Mutating a nanobody against a bacterial SnoaL-like protein

The target is a bacterial SnoaL-like domain-containing protein, possibly one domain of it, with the sequence: MSMENQKDITLQFNEAITNQDIDGLAVLMTDDHVFIDSANTEFRGKDKALQAWQGFFEAFPEYKNVFDQVEAKTDTVVILGHSICPSNKELDGPAIWTAKVEGDKLAEWRVYEDTSENRKKLGIAG

The starting binder is a nanobody (VHH) of 122 residues: QVQLQESGGGLVQAGGSLRLSCAVSGSISSLLNVGWYRQAPGKQREFVASIYSTGRTLYRDSVKGRFTISRDNAKNTVYLQMNSLKPEDTAVYYCNARPPRSSRTKGSERYWGQGTQVTVSS

The predicted pose of the binder on its target:
């Protein structure tokens, strides 16, 4: 799997999030997709993950992610950036994401708080 | 107000090709995405393809490699090139667009065309 292909699929997933495109997210997920939030809550399986995104989009219709740096490693894409959500301060600020790509789909989407502890865990400078 | 008008449907033999067009009236410059859905008799409407304002595209698995969505911003038109058509592709095809993001727009708001019939004979 090329690093450019992994980045491209990750960017497609982010565009589907920003466009609140449930059908687009569904196309990009493996059947056993797992979403892991910043509290380490796991939503295992495509249907469960899509249900979580549906509720999130309804609650936060102006939410979007901004990717500042995207680095593909062997089996994981690491993303530094921030979220924009004026209506909720906890969703409006720095974040780290990781994505695991299988073929042309995402097997895992994971969110971390951007803390020094998580940066160290993920091998990120600073 | 955005209006969508599909064209290019028809009857074609299996293995043939058709090109659908979706002419967009009104303000197209800030639409989030434009896409195609289809509905066969007795079935639910299903996603076919999407193109986002960045130019990135998405496809339903069953059409990937056979269908190509594209956008001509100068003509305010989105196309669906359908190659290697199968009887299973028989459906009414609908163009769909999401409005510009604003405080008045809910995430579920979408504009729909009237549909164009595609019939693929074996």
């Amino acid at each position: 799997m090329s690093m450019e292909n992994q980045k491209d699929i990750t960017l497609q997933f982010n565009e589907a999030i920003t466009n609140q495109d449930i059908d687009g997210l569904a196309v990009l997920m493996t059947d056993d997709h797992v979403f892991i939030d910043s509290a380490n809550t796991e939503f295992r399986g495509k249907d469960k993950a899509l249900q979580a995104w549906q509720g999130f989009f309804e609650a936060f219709p102006e939410y979007k992610n901004v990717f500042d740096q995207v680095e593909a490693k062997t089996d994981t894409v690491v993303i530094l950036g921030h979220s924009i959500c004026p209506s909720n301060k906890e969703l409006d600020g720095p974040a780290i994401w990781t994505a695991k790509v299988e073929g042309d789909k995402l097997a895992e989407w994971r969110v971390y708080e951007d803390t020094s502890e998580n940066r160290k865990k993920l091998g990120i400078a600073g | 107000q955005v209006q969508l008008q599909e064209s290019g449907g028809g009857l074609v033999q299996a293995g043939g090709s058709l090109r659908l067009s979706c002419a967009v009236s009104g303000s197209i410059s800030s639409l989030l995405n434009v896409g195609w859905y289809r509905q066969a008799p007795g079935k639910q409407r299903e996603f076919v393809a999407s193109i986002y304002s960045t130019g990135r595209t998405l496809y339903r698995d069953s059409v990937k490699g056979r269908f190509t969505i594209s956008r001509d911003n100068a003509k305010n038109t989105v196309y669906l090139q359908m190659n290697s058509l199968k009887p299973e592709d028989t459906a009414v095809y609908y163009c769909n667009a999401r409005p510009p993001r604003s405080s008045r727009t809910k995430g579920s708001e979408r504009y729909w065309g009237q549909g164009t019939q595609v019939t693929v004979s074996s």

Residues are numbered sequentially along each chain, without an antibody numbering scheme. All structures here are models, and every gain or loss of binding is calculated rather than measured.

The site is mostly helical. The target presents Leu11, Gln12, Glu15, Ala16, Thr18 and Asn19, a short loop containing Gln20 and Asp21, and another helical stretch with Asp23, Gly24, Val27 and Leu28. Its Pro61, Asp104 and Lys105 lie at the edges.

In the starting complex, the nanobody's CDR2 lies along these helices through Tyr52, Thr54, Arg56 and Leu58, while Leu32 of CDR1 and Arg101 of CDR3 reach target Asn19 and Thr18, respectively. Framework residues Tyr37 and Phe47 meet target Asp23, and binder Asp61 and Lys64 form salt bridges with target Lys105 and Asp104. Each candidate is made from the best design so far, called the template, and compared with it.

The first candidate carries R110P in CDR3, and computed binding goes down sharply. Binder Arg110 only grazes target Asp23 in the template, yet with proline there the nanobody has no reliable placement. Proline removes a positive charge near an acidic residue and restricts the backbone, and either effect could be responsible. The starting design remains the template.

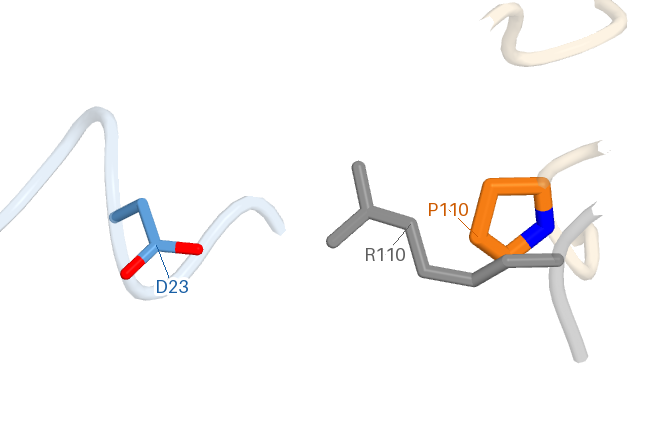
R110P beside target Asp23, with the old side chain in gray, the new one in orange and the target in blue. Here and below, any dashes link polar atoms that lie close in one sampled model; some don't hold up in repeat predictions, and the text doesn't count them.

With L32N, L58F, Y59F and R101P together, predicted affinity rises. In CDR1, Asn32 hydrogen-bonds to target Asn19, where leucine only made packing contact. In CDR2, Leu58 covered target Gly24 and Leu28, and the larger Phe58 also reaches Gln12, Ala16 and Val27. Glycine and alanine leave room on a helix surface, which a flat ring can plausibly fill. Binder Phe59, like the tyrosine before it, just brushes target Val27.

In CDR3, Pro101 gives up arginine's hydrogen bond to the backbone of target Thr18 and rests against Asn19 and Gln20. Binder Arg56 also loses its salt bridge to target Asp8. This comparison cannot divide the credit among the mutations, and all four enter the template.

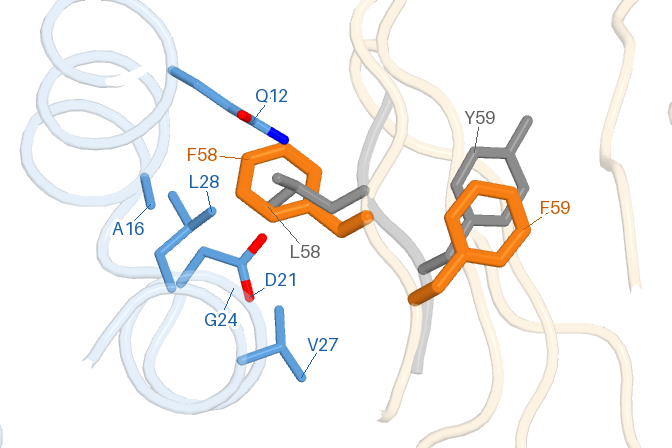
L58F and Y59F with target Gln12, Ala16, Asp21, Gly24, Val27 and Leu28.

R56M, in CDR2, is expected to give a stronger binder. Arg56 lay against target Leu11, Gln12 and Glu15, and by now formed a salt bridge with Glu15. Methionine keeps only the packing on Gln12 and Glu15, and nearby binder Thr54 loses its hydrogen bond and packing with Glu15. These losses do not explain the gain, though a neutral side chain may cost less to pull out of water than arginine does. Met56 is carried forward.

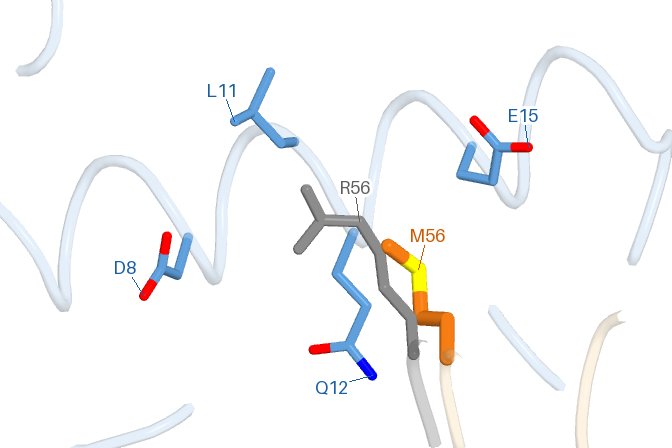
R56M with target Asp8, Leu11, Gln12 and Glu15.

The next candidate has F58D, and its predicted affinity falls steeply. The ring of binder Phe58 spanned target Gln12, Ala16, Gly24, Val27 and Leu28, whereas the aspartate version yields no dependable complex. A short, charged side chain probably covers this largely nonpolar patch poorly and pays heavily for being buried there. The template keeps Phe58.

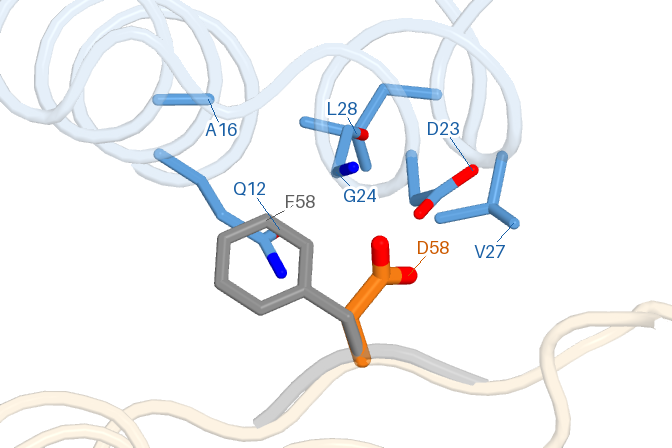
F58D, laid onto the template's pose, with target Gln12, Ala16, Asp23, Gly24, Val27 and Leu28.

Computed binding goes up when N33K in CDR1 is paired with S103D in CDR3. Binder Asn33 hydrogen-bonded to target Asp21, and lysine now packs against that residue and forms a salt bridge with it. Position 103 has no lasting target contact as serine or aspartate, and binder Lys106 loses its contact with target Pro61. The new charge pair is the likelier explanation, but neither mutation is tested alone. Both join the template.

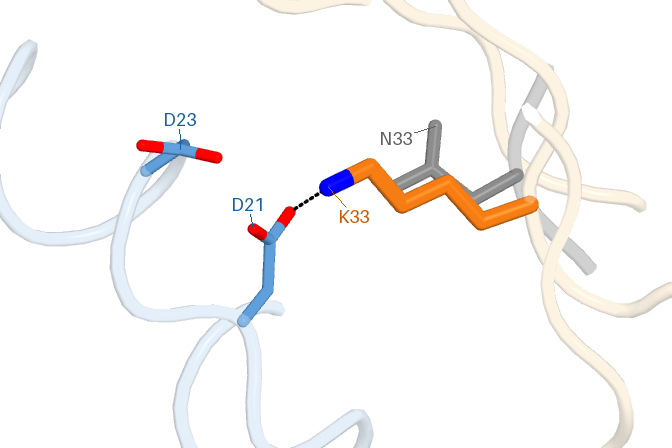
N33K with target Asp21 and Asp23.

Combining F58N with F59I makes for a much weaker predicted binder. Asn58 retains target Gly24 and Val27 but loses the ring's contacts with Gln12, Ala16 and Leu28. Binder Ile59 skims Val27 as phenylalanine did, and Thr54 regains its packing on target Glu15. The smaller, more polar residue at 58 seems the main cause, although position 59 may contribute. Neither mutation is kept.

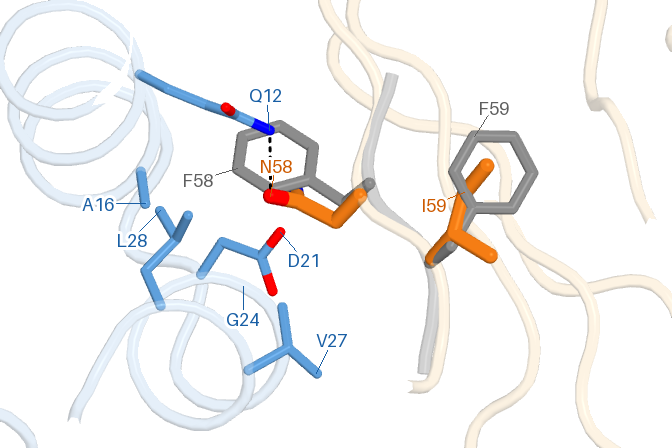
F58N and F59I with target Gln12, Ala16, Asp21, Gly24, Val27 and Leu28.

For Y52D, F58Y, F59Y and R104G, computed binding drops a long way. No trustworthy pose emerges, so only the template's contacts can guide interpretation. There, binder Tyr52 packs on target Glu15, Asn19 and Asp21 and hydrogen-bonds to Asp21, while binder Arg104 hydrogen-bonds to the backbone of Asn19. Aspartate at 52 would bring a negative charge close to two acidic residues, and glycine at 104 removes the bonding side chain. The hydroxyls added at 58 and 59 cannot be judged separately. The template stands.

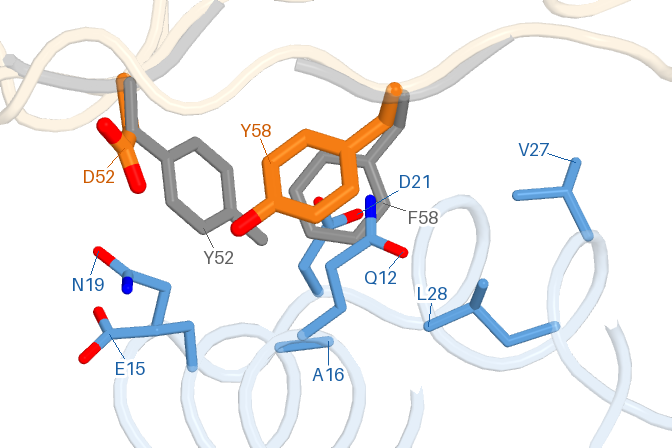
F58Y and Y52D, laid onto the template's pose, with target Gln12, Glu15, Ala16, Asn19, Asp21, Val27 and Leu28.

Y52I alone lowers predicted affinity greatly. Isoleucine still touches target Glu15, but the packing on Asn19 and Asp21 disappears, along with the hydrogen bond to Asp21. A hydrophobic side chain is evidently insufficient here. Tyrosine appears to suit the position because its ring provides reach and its hydroxyl partners the carboxylate, and it stays.

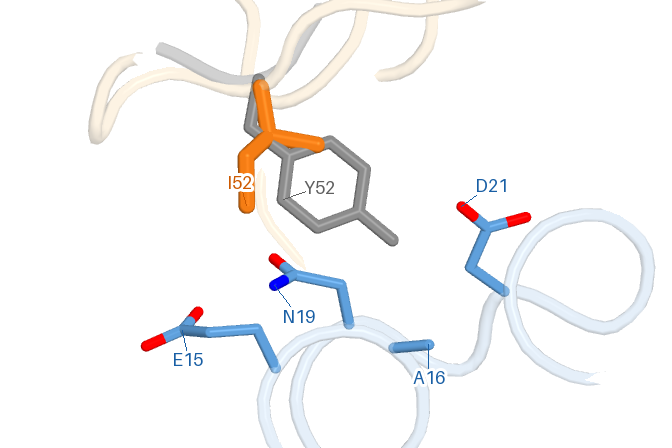
Y52I with target Glu15, Ala16, Asn19 and Asp21.

A candidate with S50D, Y52P, P101V and R110K is expected to bind far more weakly. Binder Ser50 sat at the fringe of target Asp21, so aspartate there brings two negative charges together. Pro52 keeps only target Asn19 from tyrosine's contacts, and Val101 trades target Asn19 and Gln20 for Pro61. Binder Arg110 forms a salt bridge with target Asp23 in this template, which lysine fails to maintain despite having the same charge. Binder Thr57 also loses its backbone hydrogen bond to target Gln12. Any of these could contribute, and the set is dropped.

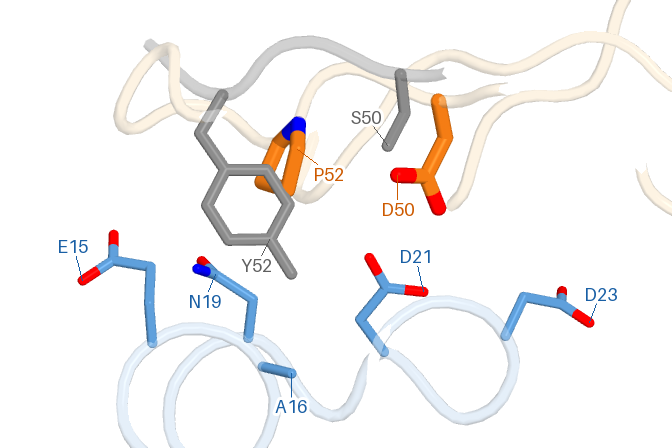
Y52P and S50D with target Glu15, Ala16, Asn19, Asp21 and Asp23.

Y52W, F58L, R98L and R104K together send computed binding far down, leaving the complex without a credible pose. Tryptophan lacks the hydroxyl that Tyr52 offers target Asp21, and leucine is smaller than Phe58. In the template's CDR3, Arg98 and Arg104 hydrogen-bond to the backbone of target Gln20 and Asn19. A leucine side chain cannot make such a bond, and lysine offers a different geometry. The cause cannot be narrowed further, and the template is unchanged.

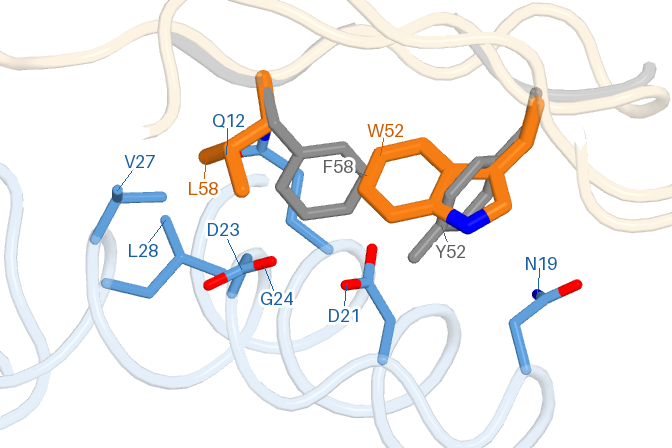
F58L and Y52W, laid onto the template's pose, with target Gln12, Asn19, Asp21, Asp23, Gly24, Val27 and Leu28.

When F58L restores the original leucine by itself, predicted affinity falls markedly. Leu58 reaches target Gln12, Gly24 and Leu28 but misses Ala16 and Val27. Binder Thr54 recovers its hydrogen bond and packing with target Glu15, without making up the difference. This isolates the value of Phe58, which is retained, and suggests that the patch needs the breadth of a ring as well as a nonpolar partner.

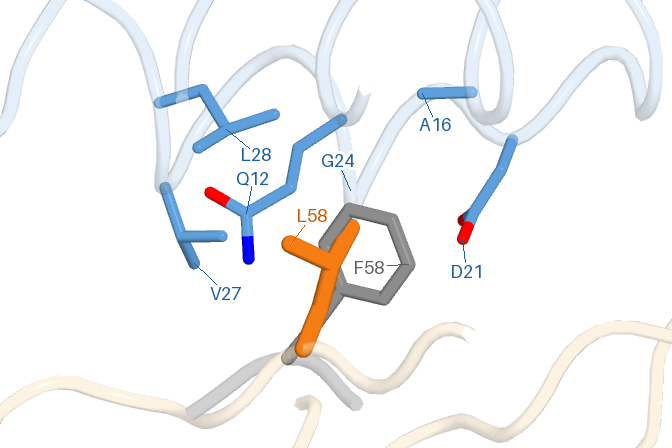
F58L with target Gln12, Ala16, Asp21, Gly24, Val27 and Leu28.

P101A gives a weaker binder in the model. Proline nestled against target Asn19 and Gln20, whereas alanine makes only glancing contact with target Gln20 and Pro61. Binder Tyr52 gains a contact with target Ala16. Proline probably helps through its packing and perhaps by stiffening CDR3, and it remains in the template.

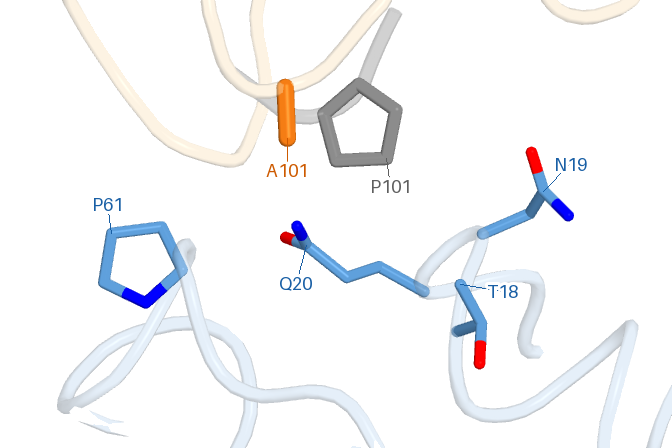
P101A with target Thr18, Asn19, Gln20 and Pro61.

With F59T, computed binding goes down. Both side chains at this CDR2 position have only marginal contact with target Val27, so the contacts do not account for the result. An indirect effect on the neighboring binder Phe58 is conceivable. Phe59 stays.

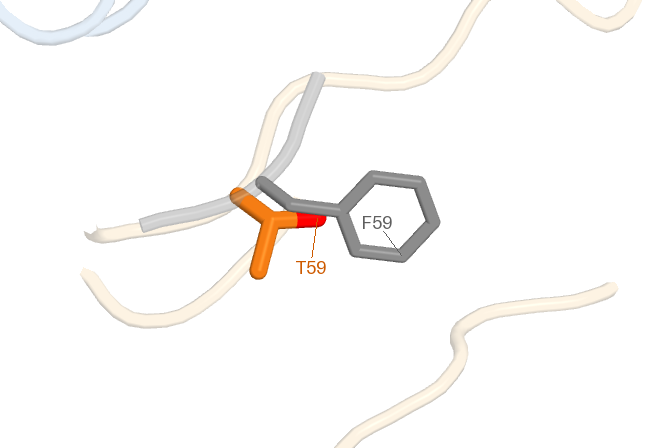
F59T, with no target residue close enough to be drawn.

Predicted affinity is much lower with M56R, F58L, P99L and R104D. Arg56 forms a salt bridge with target Asp8 and packs on Leu11 and Glu15, giving up methionine's contact with Gln12. Leu58 again misses target Ala16 and Val27. Binder Asp104 loses arginine's hydrogen bond to the backbone of target Asn19, while position 99 has no stable contact before or after.

Elsewhere in the binder, Thr54 regains its bond and packing with target Glu15 and Arg98 packs on Gln20, but Thr57 loses its bond to Gln12. Since F58L is very costly alone, the other mutations cannot be assigned a share of the loss. None is adopted.

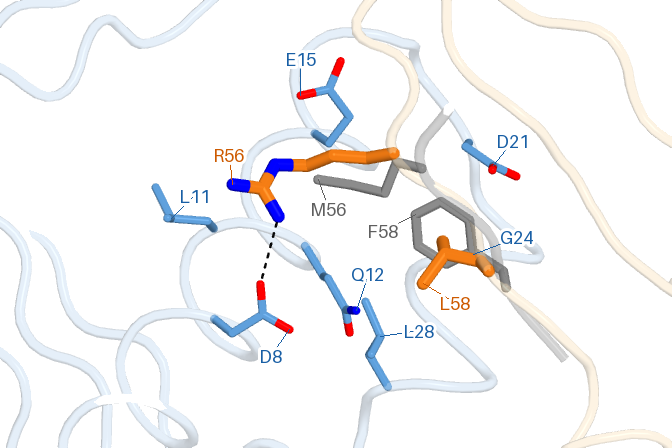
F58L and M56R with target Asp8, Leu11, Gln12, Glu15, Asp21, Gly24 and Leu28.

The candidate bearing S50L, R98K, R104K and T105I is expected to be a far weaker binder, and its position on the target is unresolved. The lysines preserve charge but may not reproduce the arginines' hydrogen bonds to the backbone of target Gln20 and Asn19. Leucine at 50 could also crowd target Asp21, which serine only just reached. Binder Thr105 had no persistent contact to lose. These remain possibilities, and the template is retained.

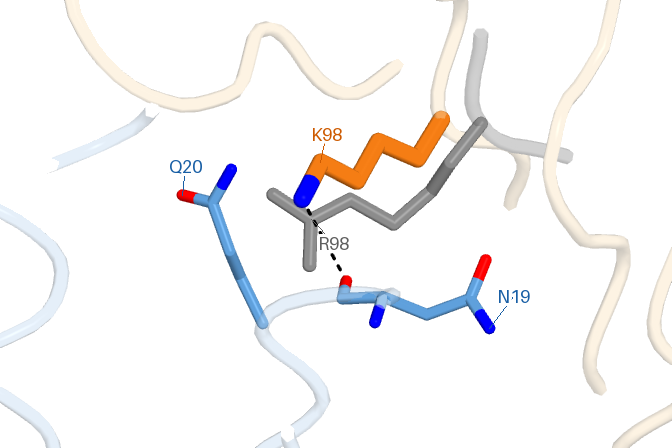
R98K with target Asn19 and Gln20.

K33N, M56R, F58L and F59Y each restore a starting residue, and computed binding falls substantially. Binder Asn33 touches target Asn19 in place of lysine's salt bridge with Asp21. Arg56 again pairs with target Asp8 and packs on Leu11 and Glu15, while Leu58 covers Gly24, Val27 and Leu28 but loses Gln12 and Ala16. Binder Tyr59 remains at the margin of Val27. Contacts gained by binder Tyr52 with target Ala16, and by Thr54 with Glu15, do not compensate. The result fits the earlier preferences at 33, 56 and 58, and the reversions are discarded.

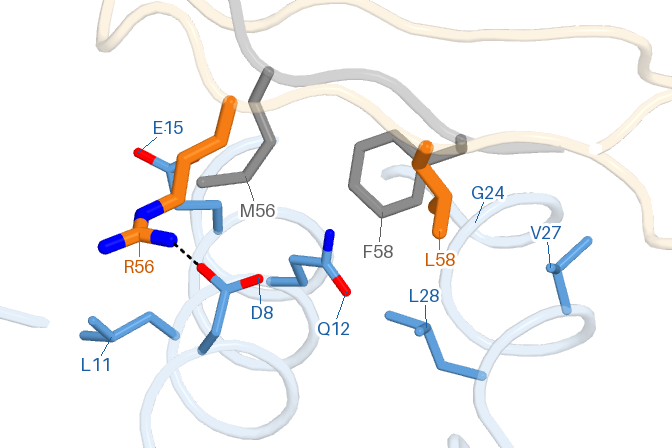
F58L and M56R with target Asp8, Leu11, Gln12, Glu15, Gly24, Val27 and Leu28.

The best design overall carries L32N, N33K, R56M, L58F, Y59F, R101P and S103D. It is predicted to bind far more strongly than the starting nanobody, and its interface is modelled with confidence. Its sequence is: QVQLQESGGGLVQAGGSLRLSCAVSGSISSLNKVGWYRQAPGKQREFVASIYSTGMTFFRDSVKGRFTISRDNAKNTVYLQMNSLKPEDTAVYYCNARPPPSDRTKGSERYWGQGTQVTVSS

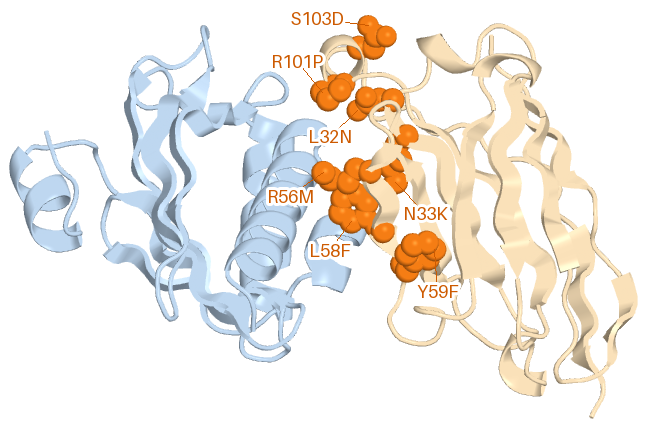
The whole final complex, with the target in pale blue, the binder in pale orange and side chains that differ from the start as orange spheres.

Against this target, the predictions most clearly favor two aromatic residues in the binder's CDR2. Phe58 covers the patch formed by target Gln12, Ala16, Gly24, Val27 and Leu28, and Tyr52 combines packing with a hydrogen bond to target Asp21. Single substitutions also support methionine over arginine at binder position 56, proline over alanine at 101 and phenylalanine over threonine at 59.

Around the target's Asn19 to Asp23, the models favor hydrogen-bond donors and positive charge, though most of this evidence comes from combined mutations. The binder's Asn32 bonds to target Asn19, Lys33 pairs with Asp21, Arg110 pairs with Asp23, and Arg98 and Arg104 bond to the target backbone. The framework contacts of binder Tyr37, Phe47, Asp61 and Lys64 persist but are never varied.

The predictions argue against smaller side chains at binder positions 52 and 58, charge on the nonpolar patch, acidic residues near target Asp21 and proline at binder position 110. They also give no support to replacing the contacting CDR3 arginines with lysine.